# Recognizing a strand edge on a gamma-butyrobetaine hydroxylase-like domain

The exposed edge of a β-sheet poses a particular chemical problem. Its backbone offers hydrogen bonds that water can already satisfy, so a partner must both pair with that backbone and complement the charged and nonpolar side chains around it. In this case the edge belonged to a gamma-butyrobetaine hydroxylase-like N-terminal domain-containing protein from Chloroflexota, and the partner was a 92-residue minibinder.

Target sequence: MNLKELPQKITLNKKEQHLEIAWQDGHLSQYPFSLLRAACPCATCRGGHENMRSEPDPLVFDMTLADSPATQVEQVEMAGQYAITIHFQDGHHYGIYTWHFLRLLCPCPSCRSRVQGE

Starting binder sequence: MIEEVLAMLEDLIKIDPDIIEFLEKAVFLYENGGNVKLKYEISKNGKFILYLDKETNTVTIVFERKRDGEEEYDYYTIPIEDFIEIIKILRQ

In silico complex, binder last:
């Protein structure tokens, strides 16, 4: 495990509708709630168990989701020492967002370039 | 990291002195059992969670602070030996 994928601080901001992760390598990632819902890694959201992957689908960065209970985050919860689950207001909470997954999901220009070049 | 954890726990113990006995019980359970996951509630908007892991010999401490519209989670992983040393310092 490397410092780029180890969180130091996680902030859920419901008023501005984003999740923020400060990583131990000093990088700061900010995830709009709509991006987190679009990228949800659970089997249902990926279209079946055969479509589940440890990395986000790059097409999520092109998606536009309407503001709804499905894109509003109620809380986050630790899933062991390596992930979080995200509880959306529509009751959806089945995705396990590992630190690896979240780091690759970072929407900043630098991280987007790294994912596309890999 | 150890200094940051010590400082946060020192501040919390001023509010709730029972925390030190709770930390000691967590180590006891770890030493005499397996993996440990425990939650401690400090106030209606604050808590911390301990994960003590036998496979890695580490403690992960998650400090949660809740405010209107914002939740913060400070996430620290340290060796179990450092955690035990912190407890000794807190007992002084």
């Amino acid at each position: 495990m490397n410092l780029k994928e180890l969180p130091q601080k996680i902030t859920l901001n419901k008023k501005e509708q984003h999740l923020e992760i400060a990583w131990q390598d000093g990088h700061l990632s900010q995830y709009p709630f709509s991006l987190l819902r679009a990228a949800c890694p659970c089997a249902t959201c990926r279209g079946g168990h055969e479509n589940m992957r440890s990395e986000p689908d790059p097409l999520v960065f092109d998606m536009t989701l309407a503001d709804s209970p499905a894109t509003q985050v109620e809380q986050v919860e630790m899933a062991g020492q390596y992930a979080i689950t995200i509880h959306f207001q529509d009751g959806h909470h089945y995705g396990i967002y590992t630190w690896h997954f979240l780091r690759l999901l970072c929407p900043c220009p630098s991280c987007r370039s790294r994912v596309q070049g890999e | 990291m150890i200094e940051e954890v010590l400082a946060m726990l020192e501040d919390l113990i001023k509010i709730d002195p029972d925390i030190i006995e709770f930390l000691e019980k967590a180590v006891f359970l770890y030493e005499n059992g397996g993996n440990v996951k425990l939650k401690y509630e400090i106030s209606k908007n604050g808590k911390f969670i301990l994960y003590l892991d036998k496979e890695t010999n580490t403690v992960t401490i998650v400090f949660e602070r809740k405010r209107d519209g914002e939740e913060e989670y400070d996430y620290y992983t340290i060796p179990i030996e450092d955690f035990i040393e912190i407890i000794k310092i807190l007992r002084q």

All structures, and all judgments of whether a substitution strengthened, weakened or preserved binding, were computed rather than measured.

In the starting model, the binder's fourth strand and the preceding loop ran along the target's edge. Binder G69, E71, Y73 and Y75 formed backbone hydrogen bonds with target K14, L12, I10 and Q8, respectively. To one side, binder Y51 and T60 met target Q81 in a loop.

A script chose the substitutions, and each candidate was made from and compared with the parent sequence, meaning the best design up to that point. Residues below belong to the binder unless marked as the target's.

## The paired strand

In terms of predicted binding, E70R+E71D was an improvement over the starting sequence. R70 lay against target T11, as the glutamate had. D71 kept both the backbone bond to target L12 and the salt bridge to target K14, although its packing against L12 was absent from this model, as was that of E72 against target T11. The shorter acid may have held its charge more favorably, but no new contact explained the gain, and neither substitution was tested alone. Both were carried forward.

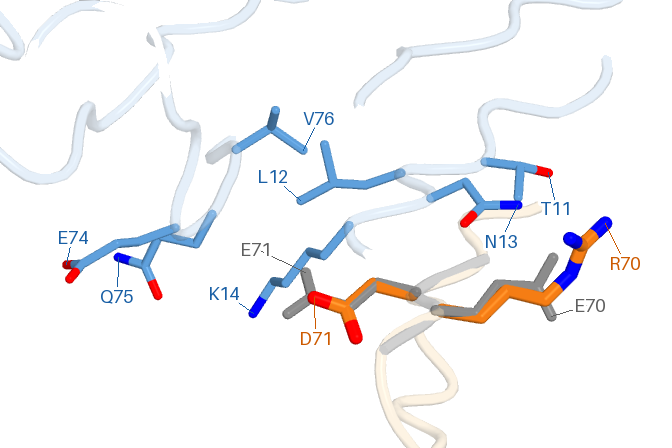
E71D and E70R are shown near target T11, L12 and K14, with old side chains in gray, new ones in orange and target residues in blue. Here and below, any dashes link polar atoms that lie close in one sampled model; the text goes by what most predictions agree on, which may be fewer bonds.

Binding-wise, the T58M+E72T+Y75I candidate was predicted to be greatly improved. Y75 had spread across target P7, I10, M78 and W99, whereas I75 touched only P7 and I10 and added hydrogen bonding from its backbone to target Q8. T72 rested against target K9 and T11, and the salt bridge to K9 passed from position 72 to D74. Position 58 made no lasting contact before or after. Threonine and isoleucine are β-branched and favor extended backbones, so they may have steadied the paired strand. All three substitutions entered the parent sequence.

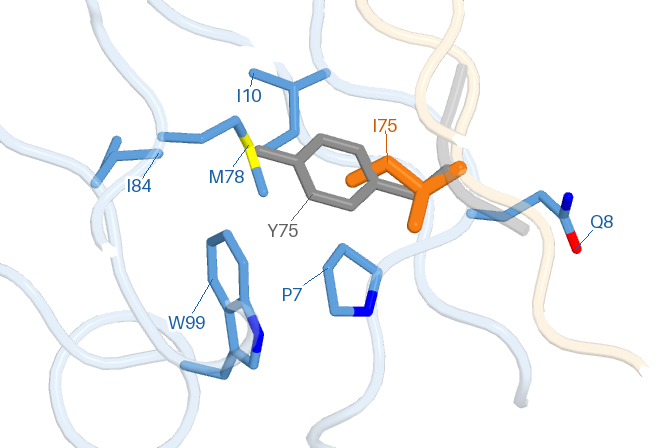
Y75I is shown among target P7, Q8, I10, M78 and W99.

## The sheet face beside the target loop

In the model, Y51L appeared to leave the binder better at binding the target. On the second strand, the tyrosine had leaned on target G80 and Q81 and hydrogen-bonded to the G80 backbone. Leucine instead met the nonpolar side chain of target M78, while its backbone bonded to Q81. T56 and the M58 backbone also gained hydrogen bonds to that glutamine, and T60 packed against it.

The smaller side chain plausibly let the target loop settle against the sheet. This evidently outweighed the loss of the D74 salt bridge and of a hydrogen bond from Y73 to the backbone of target V76. L51 was retained in the parent sequence.

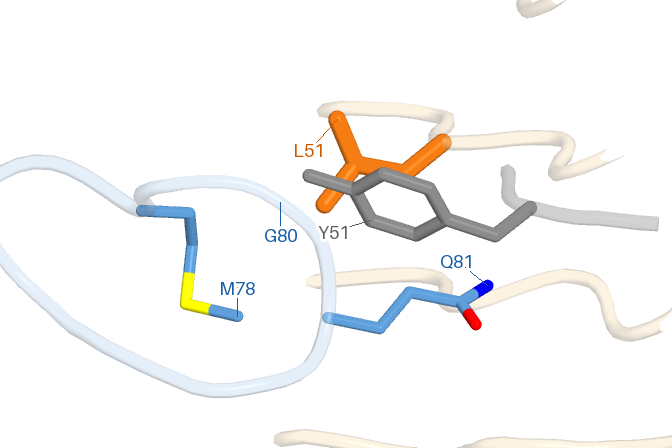
Y51L is shown beside target M78, G80 and Q81.

## Side chains along the strand edge

The D53E+D71F+Y73W candidate, set against the parent sequence, was a weaker binder in the prediction. E53 packed against target Q81, and W73 reached beyond target I10 and V76 to E77 and M78. F71 preserved the contacts with target L12 but could not form a salt bridge with target K14. The broader packing may have failed to repay that lost charge pair, and the candidate was set aside.

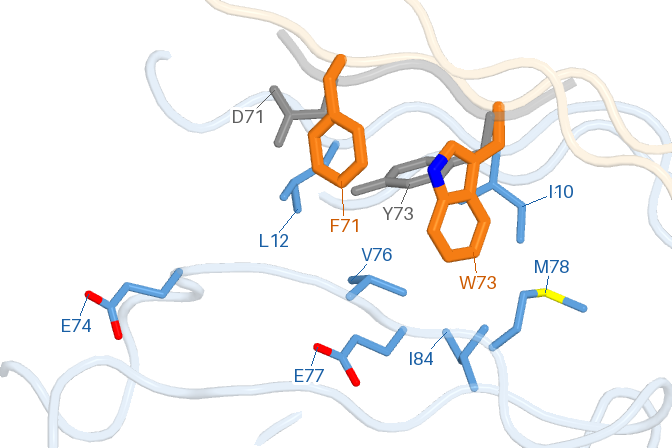
Y73W and D71F are shown with target I10, L12, V76, E77 and M78.

For computed binding, G46I+D71Q was a step backward from the parent sequence. Position 46, on the second strand, had no steady contact in either form. Q71 gained packing against target V76 and a hydrogen bond to its backbone, but gave up the salt bridge to target K14, while L51 lost its contact with target M78. A neutral amide seemed a poor exchange for the carboxylate, although G46I could also have contributed.

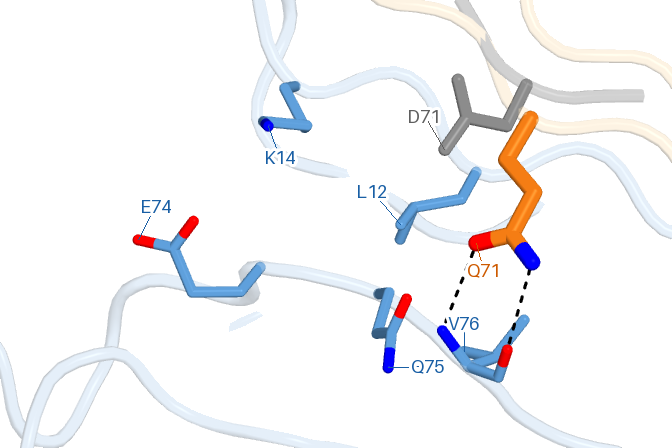
D71Q is shown near target L12, K14 and V76.

The I42V+D71Q+T72E candidate was severely impaired in modelled binding. Position 42, on the first strand, remained outside the interface. Q71 again traded the salt bridge with target K14 for a bond to the backbone of target V76. E72 formed a salt bridge with target K9, while D74 lost its packing there. A charge pair elsewhere on the strand was therefore not enough to rescue this combination.

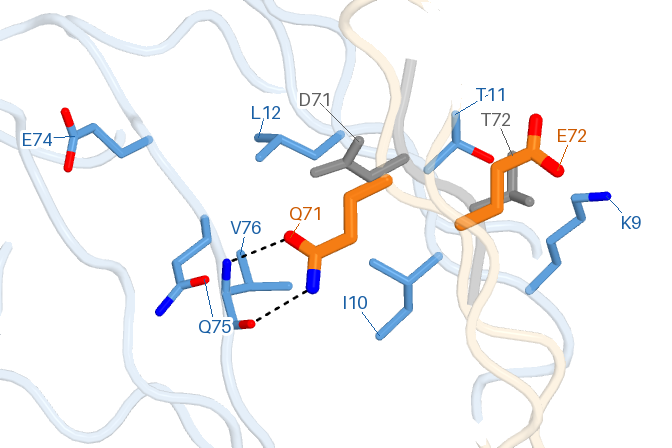
D71Q and T72E are shown with target K9, T11, L12, Q75 and V76.

## The strand and its flanking contacts

In the model, K37W+D68E+R70Y appeared to leave the binder worse at binding the target. K37, on the first strand, had formed a salt bridge with target E77 and a hydrogen bond to the backbone of target M78, and tryptophan kept neither. The loop residue at 68 only grazed target K15 as either acid. Y70 packed against target T11 and N13, which R70 merely brushed in this parent sequence. The hydrogen bonds from T56 and M58 to target Q81 also disappeared, so the cost may have arisen along this flank.

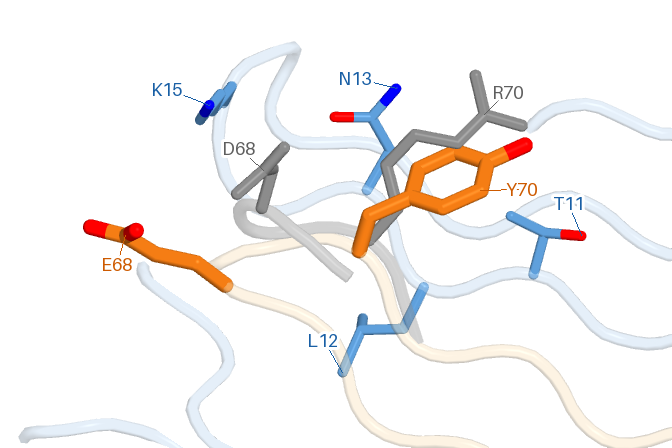
R70Y and D68E are shown near target T11, N13 and K15.

The V62T+T72L+Y73R candidate was predicted to be a far weaker binder than the parent sequence. It could not be placed reliably on the target, so its contacts were unknown. In the parent sequence, V62 on the third strand had touched target M78, T72 had met target K9 and T11, and Y73 had covered target I10 and V76. Bringing a hydroxyl and a charge to the nonpolar contacts at 62 and 73 was a plausible cause, since both groups are costly to remove from water.

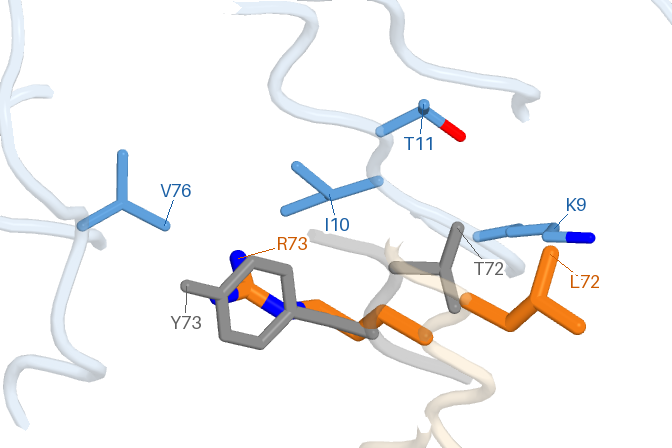
Y73R and T72L are laid onto the parent sequence's pose beside target K9, I10, T11 and V76.

In terms of expected binding, M1A+K37R+D74E was a large step backward. A1 lost the terminal methionine's glancing contact with target Q24, and E74 lay against target K9 much as aspartate had. R37 kept the bond to the backbone of target M78 but, despite its charge, lost the salt bridge to target E77. T56 also released target Q81. These modest changes did not readily explain so large a decline.

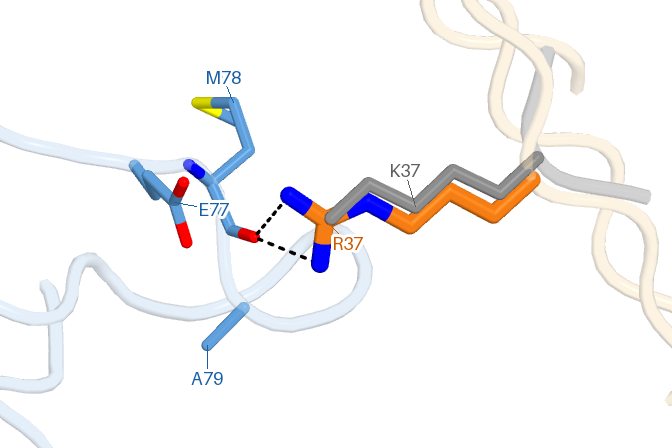
K37R is shown beside target E77, M78 and A79.

Binding-wise, the I75R candidate was computed to be greatly impaired. Arginine maintained the backbone pairing with target Q8 and the contact with target P7, but no longer packed against target I10. L51 also lost its contact with target M78, and T56 its bond to target Q81. As a lone substitution, this suggested that the site suited a compact hydrocarbon far more than a long, charged side chain.

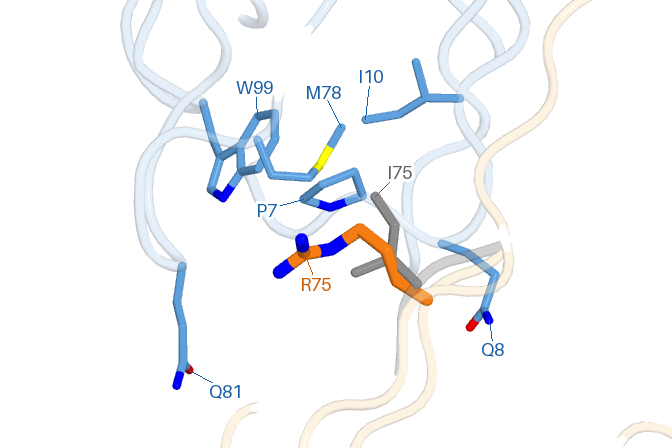
I75R is shown among target P7, Q8, I10, M78 and W99.

## The rim of the interface and the helix beyond

In the model, K37N+D53T+M58T appeared to leave the binder no better or worse at binding the target. N37 lost the lysine's contacts with target E77 and M78. T53 packed against target Q81, and T58 hydrogen-bonded to it in place of the M58 backbone. Either these contacts offset the loss, or K37 mattered less than its salt bridge implied. The parent sequence was kept.

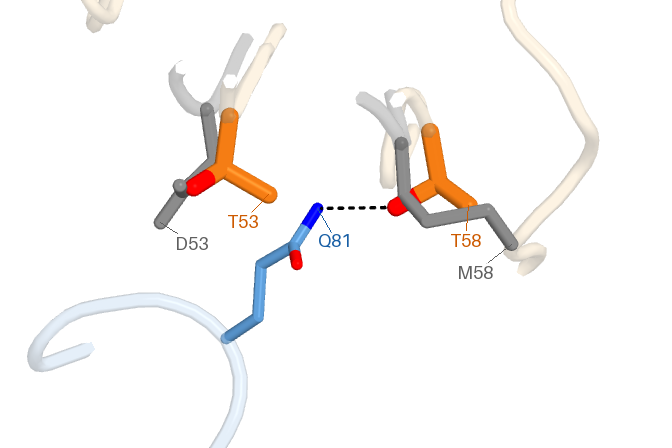
M58T and D53T are shown around target Q81.

The E10R candidate, set against the parent sequence, was predicted to be a roughly equivalent binder. Position 10 lay on the first helix and made no steady target contact with either charge, which probably explained the indifference. The substitution was not carried forward.

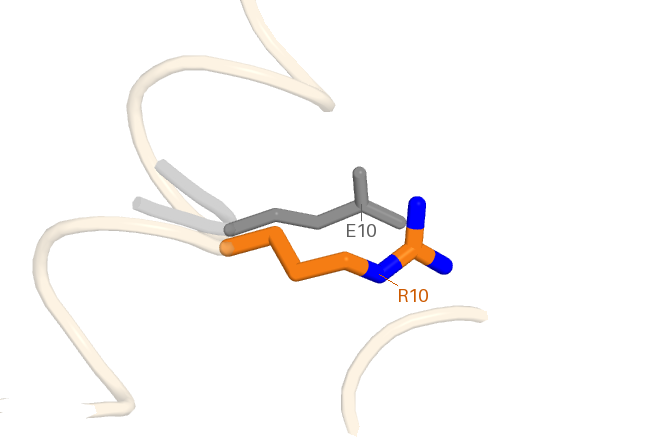
E10R is shown with no target residue close enough to be drawn.

## Charge and packing on the fourth strand

For predicted binding, D71Q alone was a large step backward from the parent sequence. Glutamine kept the backbone pairing and packing with target L12 and bonded to the backbone of target V76, but the salt bridge to target K14 was lost, along with the T56 bond to target Q81. New hydrogen bonds from K66 and Y73 did not compensate. Every candidate lacking an acid at 71 had fared worse, which supported the inference that this charge pair was valuable. The contacts did not show why the penalty had been smaller alongside G46I.

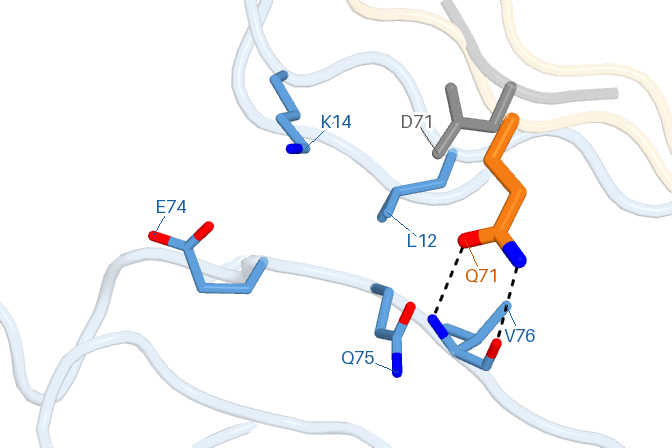
D71Q is shown with target L12, K14, Q75 and V76.

The R70I+Y73L candidate was essentially unchanged in modelled binding. I70, like arginine, only skimmed target T11, L12 and N13. L73 kept the backbone bond to target I10, while its packing shifted from target I10 and V76 to V76 and M78. An aliphatic side chain thus seemed able to stand in for the aromatic ring. With no gain, the parent sequence stood.

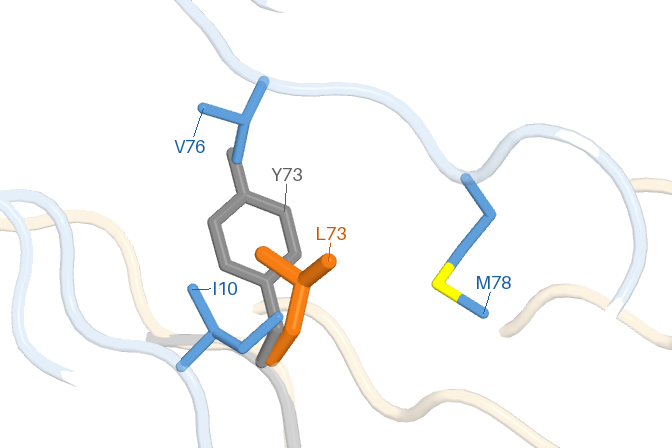
Y73L is shown against target I10, V76 and M78.

## Around target M78 and Q81

In the model, K37A+D53N+V62I appeared to leave the binder worse at binding the target. I62 touched target M78 as valine had, but A37 lost the lysine's polar contacts, and N53 found no steady partner. L51 parted from target M78, and T56 and M58 lost their bonds to target Q81. A loosening of this flank may have outweighed the regained salt bridge between D74 and target K9.

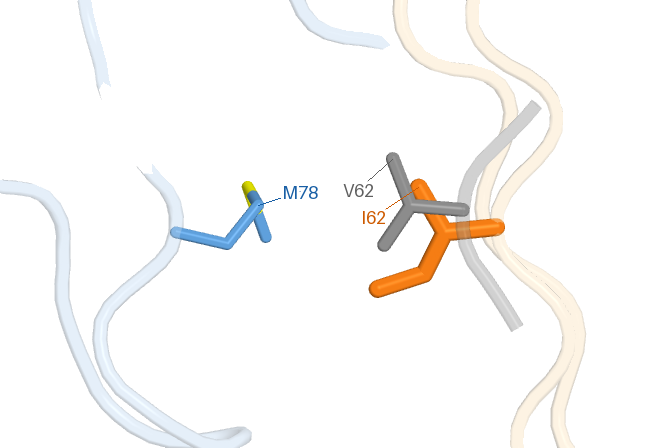
V62I is shown beside target M78.

The D53N candidate, set against the parent sequence, was computed to be a weaker binder. Aspartate had scarcely reached target Q81, whereas asparagine hydrogen-bonded to it. However, T56 and M58 lost their own bonds to that glutamine, and R65 came close to the like charge of target K9. The new bond may have come at the expense of a better network. Since threonine had been tolerated here alongside other substitutions, the result did not establish a need for negative charge at 53.

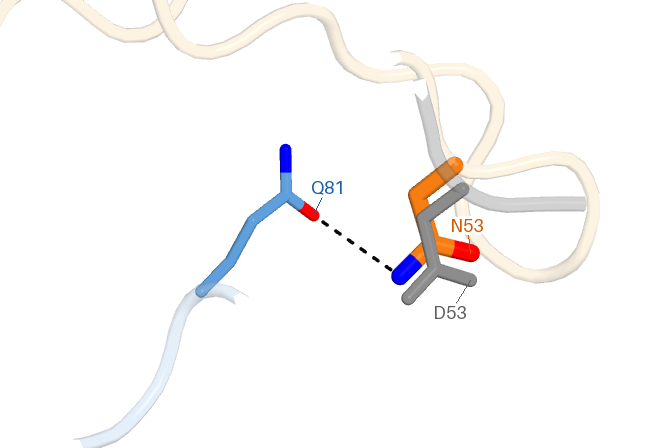
D53N is shown next to target Q81.

## The interface as a whole

The best design overall carried Y51L+T58M+E70R+E71D+E72T+Y75I. It was predicted to bind far better than the starting sequence, and its interface was modelled with confidence.

Final binder sequence: MIEEVLAMLEDLIKIDPDIIEFLEKAVFLYENGGNVKLKYEISKNGKFILLLDKETNMVTIVFERKRDGRDTYDIYTIPIEDFIEIIKILRQ

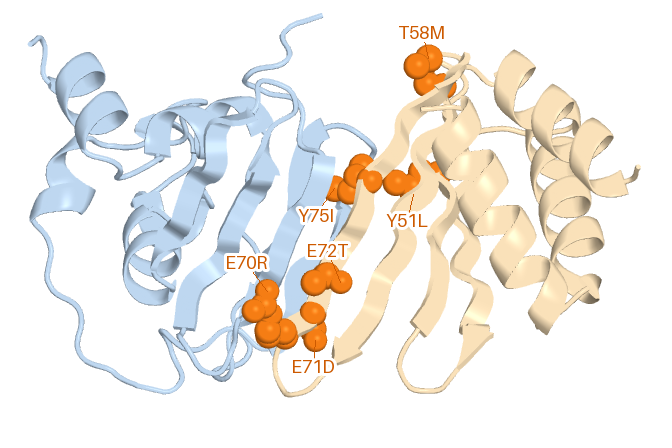
The whole final complex is shown with the target in pale blue, the binder in pale orange and the side chains that differ from the start as orange spheres.

The predictions favored a binder that paired its backbone with target K14, L12, I10 and Q8 through positions 69, 71, 73 and 75. The clearest side-chain preferences were for an acid at 71, facing target K14, and a compact hydrophobic residue at 75, against target P7 and I10. Tyrosine or leucine served at 73 over target V76, and threonine at 72 beside target K9 and T11, although these positions were changed only in combination.

On the flank, the predictions favored leucine at 51, which joined V62 against target M78, with T56, T60 and the backbone of residue 58 hydrogen-bonding to target Q81. K37 supplied a salt bridge to target E77 but was dispensable in one combination. The models argued against neutralizing position 71, placing arginine at 75 or asparagine at 53 and, less certainly, introducing polar or charged groups at 62 and 73. Added contacts were no guarantee of better predicted binding when they displaced the charge pair, the nonpolar packing or the bonds around target Q81.